Student: How does a small helical binder grip a surface where greasy side chains sit among charged and polar ones? The target is a HEAT repeat domain-containing protein from the Pseudomonas syringae group.

Its sequence is: MAEVESDFRLLVDTNRNVMATHKELVAELINVLNSDGSSEVRAGAAKGLGAAGGADALRALRAALKHDSKILVRAASAEAVGLILGRGNLQDMMDQ

The starting minibinder, 86 residues long, is: SFRDVLKVFAPIIKAEIRKVKRRLPLSKKEREEFLEDAEELKEIIRGYIKFLEREGLPANDELIKEFQEIIDMINDLAEKVKAQPD

Tutor: It has to cover the nonpolar patches without stranding polar groups away from water. Every structure and outcome here comes from a prediction model, and none is measured.

Student: The first trial is R3L on the binder's first helix.

Tutor: R3 hydrogen-bonds to the backbone of target R87. Leucine comes out behind in the prediction, so the start remains the incumbent, our best design so far. The variant cannot be placed reliably, but leucine's inability to make that bond may matter.

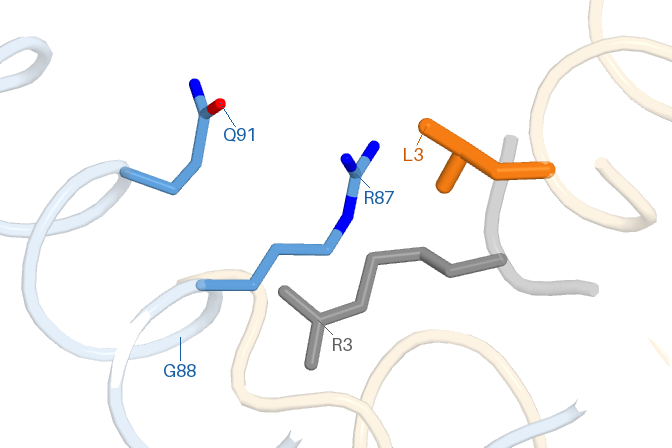
R3L near target R87, G88 and Q91, with the old side chain gray, the new one orange and target residues blue. These views use one predicted model apiece and draw its polar contacts as dashes; the text goes by what most predictions agree on, which may be fewer bonds.

Student: What about E16Y/I44Y?

Tutor: Binder E16 touches target L11 near the like-charged D7, while I44, on the second helix, meets target N15 and R16. The pair falls far behind, with no dependable binding arrangement. Either ring might be too bulky.

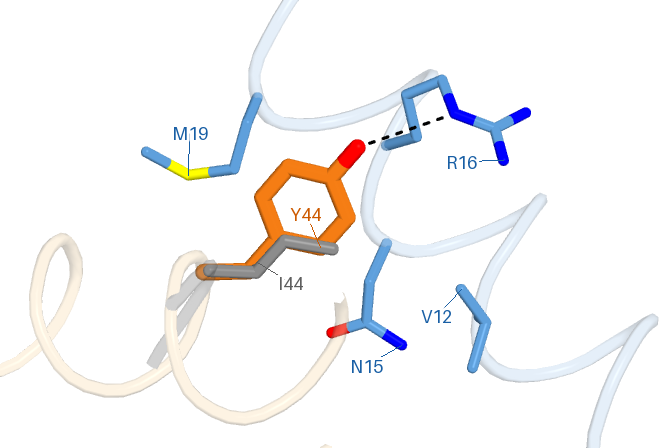
I44Y beside target V12, N15, R16 and M19.

Student: And Y48F, further along the second helix?

Tutor: Y48 rests against target N15 and M19, hydrogen-bonding to N15's side chain and backbone. Phenylalanine comes out behind. Its placement is uncertain; perhaps a rigid ring without a hydroxyl suits this partly polar spot poorly.

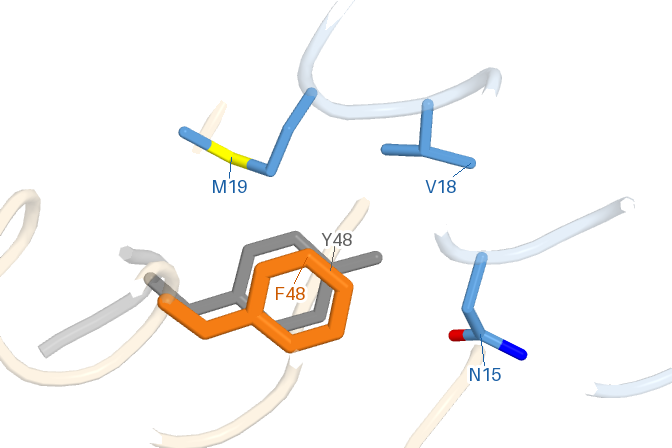
Y48F with target N15, V18 and M19.

Student: What does F2W do?

Tutor: F2 lies against target V18, M19 and H22. The prediction puts tryptophan behind. No trustworthy contacts emerge, so crowding by the larger ring is only a guess.

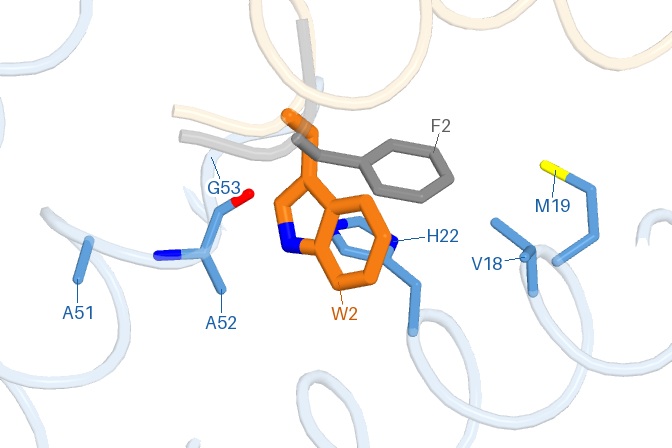
F2W overlaid on the incumbent's pose, near target V18, M19 and H22.

Student: How about S1W/K7Y?

Tutor: S1, at the binder's tip, touches target R87, and K7 grazes target Q91. This pair trails the incumbent. The complex is too uncertain to explain why.

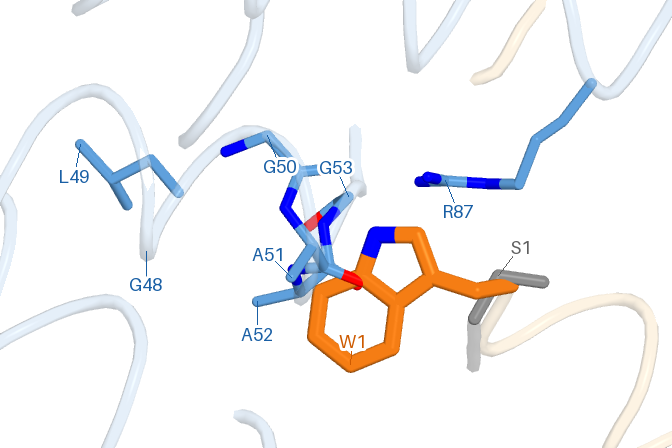
S1W overlaid on the incumbent's pose, near target A51, A52 and R87.

Student: And E40M/Y48V?

Tutor: E40 touches target V12 and forms a salt bridge with R16, while Y48 bonds to target N15. The variant lands far behind, without a reliable pose. Losing the charge pair could hurt, as could valine's short reach and weak liking for helices.

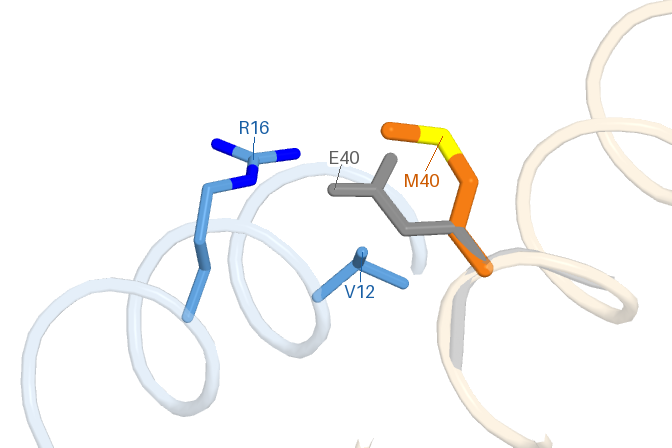
E40M overlaid on the incumbent's pose, beside target V12 and R16.

Student: What happens with K19G?

Tutor: K19, in the first helix, forms a salt bridge with target D7. Glycine comes out behind. Its contacts are unresolved, but besides removing the charge, it may loosen the helix.

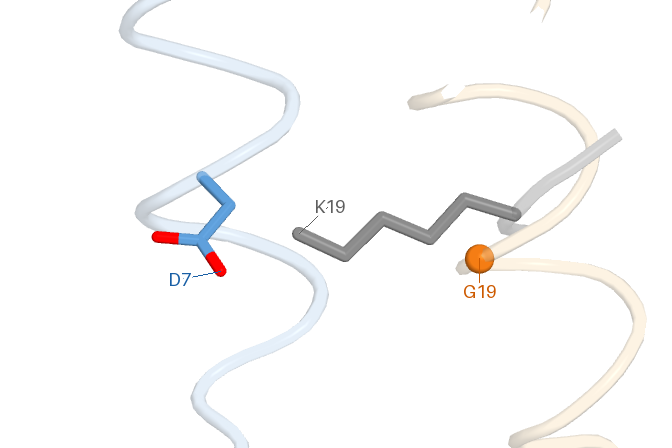
K19G opposite target D7.

Student: And F9Q, in the same helix?

Tutor: F9 leans on target T14 and V18. Glutamine comes out ahead in the prediction and joins the incumbent. It keeps the V18 contact; binder I13 gains target N15 and Y48 gains V18, though binder L41 loses V12. A slimmer, polar side chain may let the helices settle differently.

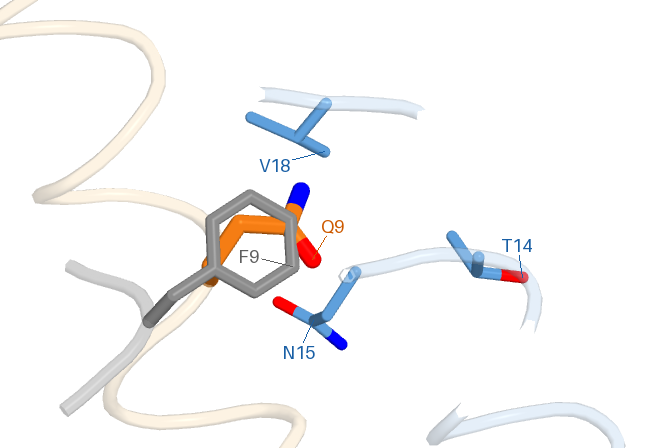
F9Q among target T14, N15 and V18.

Student: What of D37P/L41F in the second helix?

Tutor: Both residues touch target F8; D37 also pairs with target R9 and sits near the like-charged E5. The result is about level, so neither swap is kept. P37 still touches F8 and R9, and F41 spreads across target F8, L11, V12 and N15. That coverage may offset proline's strain and the lost salt bridges to target R9 and D7.

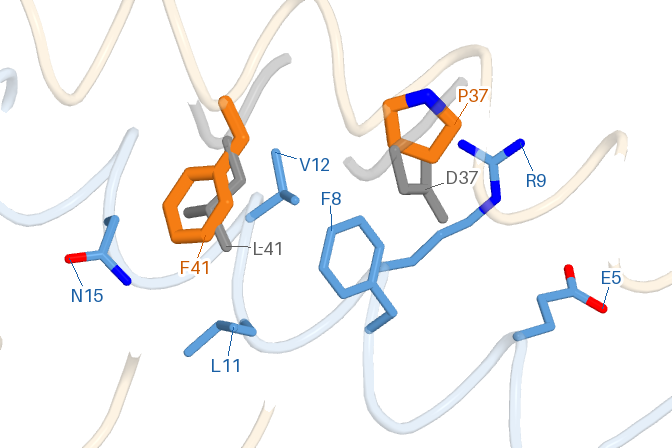
D37P/L41F facing target F8, R9, L11, V12 and N15.

Student: How does the charge reversal R54E fare?

Tutor: In the incumbent, R54 only brushes target A55 and D92. Glutamate moves ahead and is carried forward. It settles against A55, while binder R3 now lies against target R87 despite their like charges. Closer seating at this end may explain the gain.

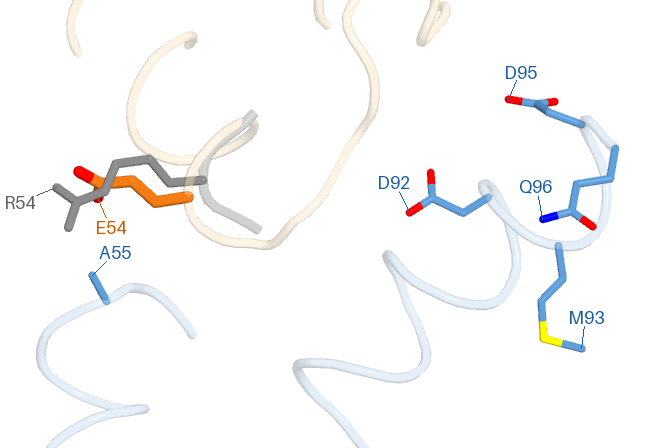
R54E near target A55 and D92.

Student: And V20Q?

Tutor: V20, in the first helix, covers target V4 and F8. The prediction is roughly a tie, and valine stays. Glutamine keeps only F8, suggesting that this V4 contact is dispensable.

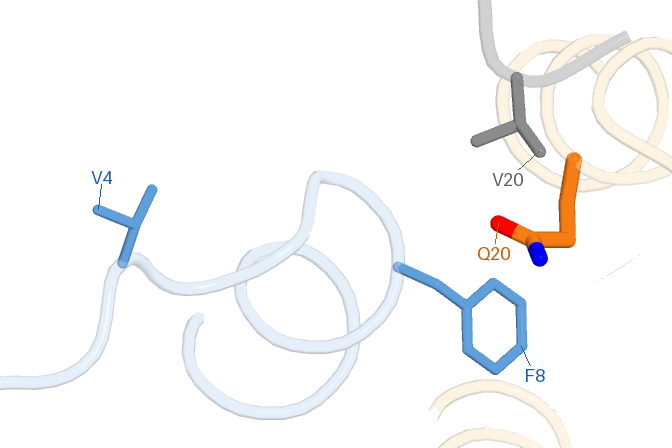
V20Q beside target V4 and F8.

Student: What about S1W/V5Y?

Tutor: S1 now skims target A51, and V5 skims target V18. The pair comes out behind. Yet W1 reaches target H22 and L25 and makes a backbone hydrogen bond with A51, while Y5 touches V18 and bonds to target N15. Binder Y48 loses V18, but the contacts don't readily explain the setback.

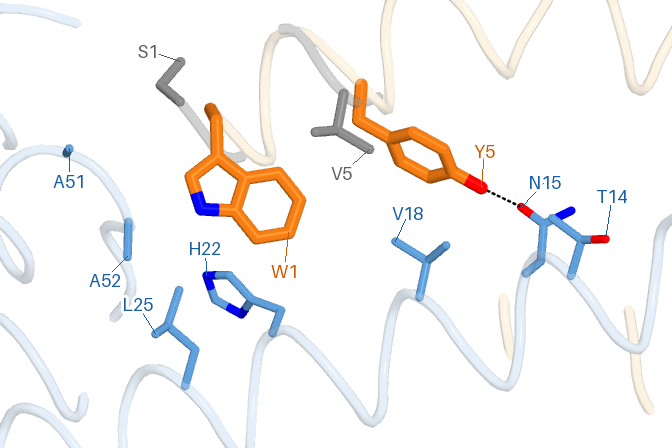
S1W/V5Y with target N15, V18, H22, L25 and A51.

Student: And reversing two charges, R3E/E55R?

Tutor: R3 touches target R87. E55, in the second helix, forms a salt bridge with that arginine, bonds to the target's G54 backbone and meets G53 and I84. The variant drops far behind. E3 has no lasting contact, and R55 only grazes the target. Arginine probably cannot replace glutamate as a hydrogen-bond acceptor or partner for R87, though either swap could contribute.

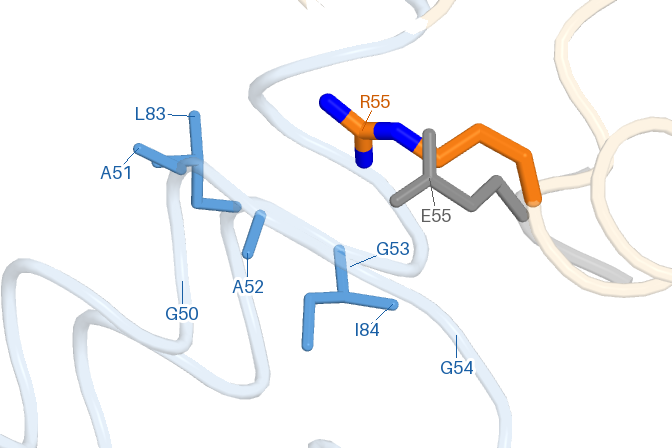
E55R near target G53, G54 and I84.

Student: What does F34L/Y48M give?

Tutor: F34, in the second helix, sits on target F8; Y48 bonds to target N15 and touches V18 and M19. Together the swaps come out ahead, making a new incumbent. L34 keeps F8, and M48 keeps N15 and M19, so tyrosine's hydrogen bonds are not essential here. Target D7 loses both its bridge to binder K19 and its closeness to E16. Leucine and flexible methionine may fit more easily than rings, but neither can be credited alone.

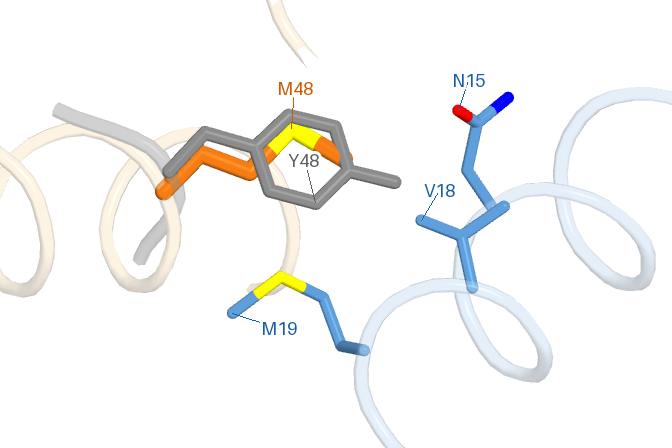
Y48M against target N15, V18 and M19.

Student: How about F2P/K7E?

Tutor: F2 still covers target V18, M19 and H22, whereas K7 has no stable partner. This pair finishes far behind. P2 touches target H22 and A52 but leaves V18 and M19, and E7 finds no regular contact. Lost nonpolar coverage is a plausible cause, though the charge change may also count.

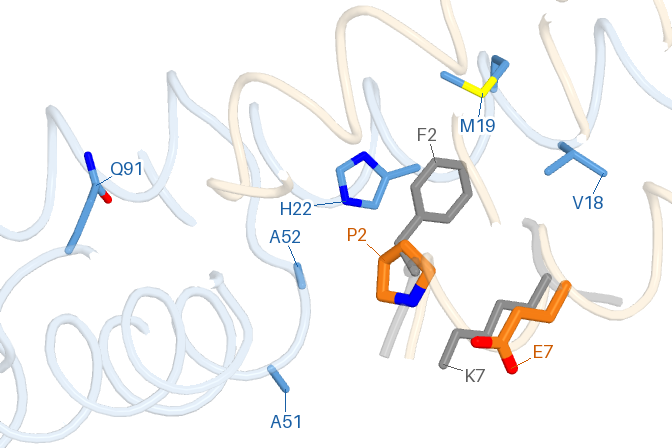
F2P/K7E with target V18, M19, H22, A52 and Q91.

Student: And L41H?

Tutor: L41 now contacts target F8 and V12. Histidine comes out about even, leaving the incumbent unchanged. It touches target L11 and V12 and hydrogen-bonds to N15, perhaps making up for the loss of F8.

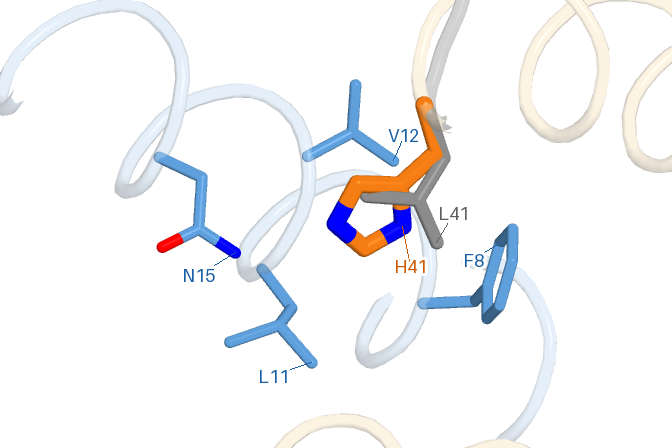
L41H among target F8, L11, V12 and N15.

Student: Which design leads overall?

Tutor: The one carrying F9Q/F34L/Y48M/R54E, which is far ahead of the start in the prediction and has a confidently modelled interface.

Its sequence is: SFRDVLKVQAPIIKAEIRKVKRRLPLSKKEREELLEDAEELKEIIRGMIKFLEEEGLPANDELIKEFQEIIDMINDLAEKVKAQPD

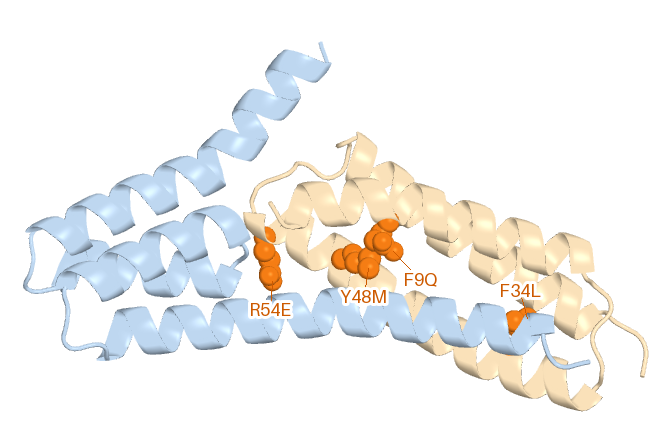
The whole final complex, with the target pale blue, the binder pale orange and side chains that differ from the start as orange spheres.

Student: So what does this target want from a binder?

Tutor: The predictions favor nonpolar coverage of the target's helical stretch from V4 to H22. Binder F2 covers V18, M19 and H22; binder V20, L34 and L41 surround F8; and binder I13, I44 and M48 gather around N15. Position 9 does better with glutamine, which hydrogen-bonds to N15 in the final model, and leucine at 34 with methionine at 48 beats the aromatic pair.

The favored design also sets acids against the target's arginines, with D37 and E40 facing R9, E40 facing R16 and E55 facing R87. Glutamate is preferred over arginine at 54, while positions 20 and 41 tolerate the polar swaps tried.

The predictions argue against replacing F2 or R3, putting glycine at 19 or using phenylalanine at 48. From paired swaps only, they also caution against bulky rings at 1, 5, 7, 16 or 44, valine at 48, and removing the acid at 40 or 55. Extra contacts alone do not ensure better predicted binding.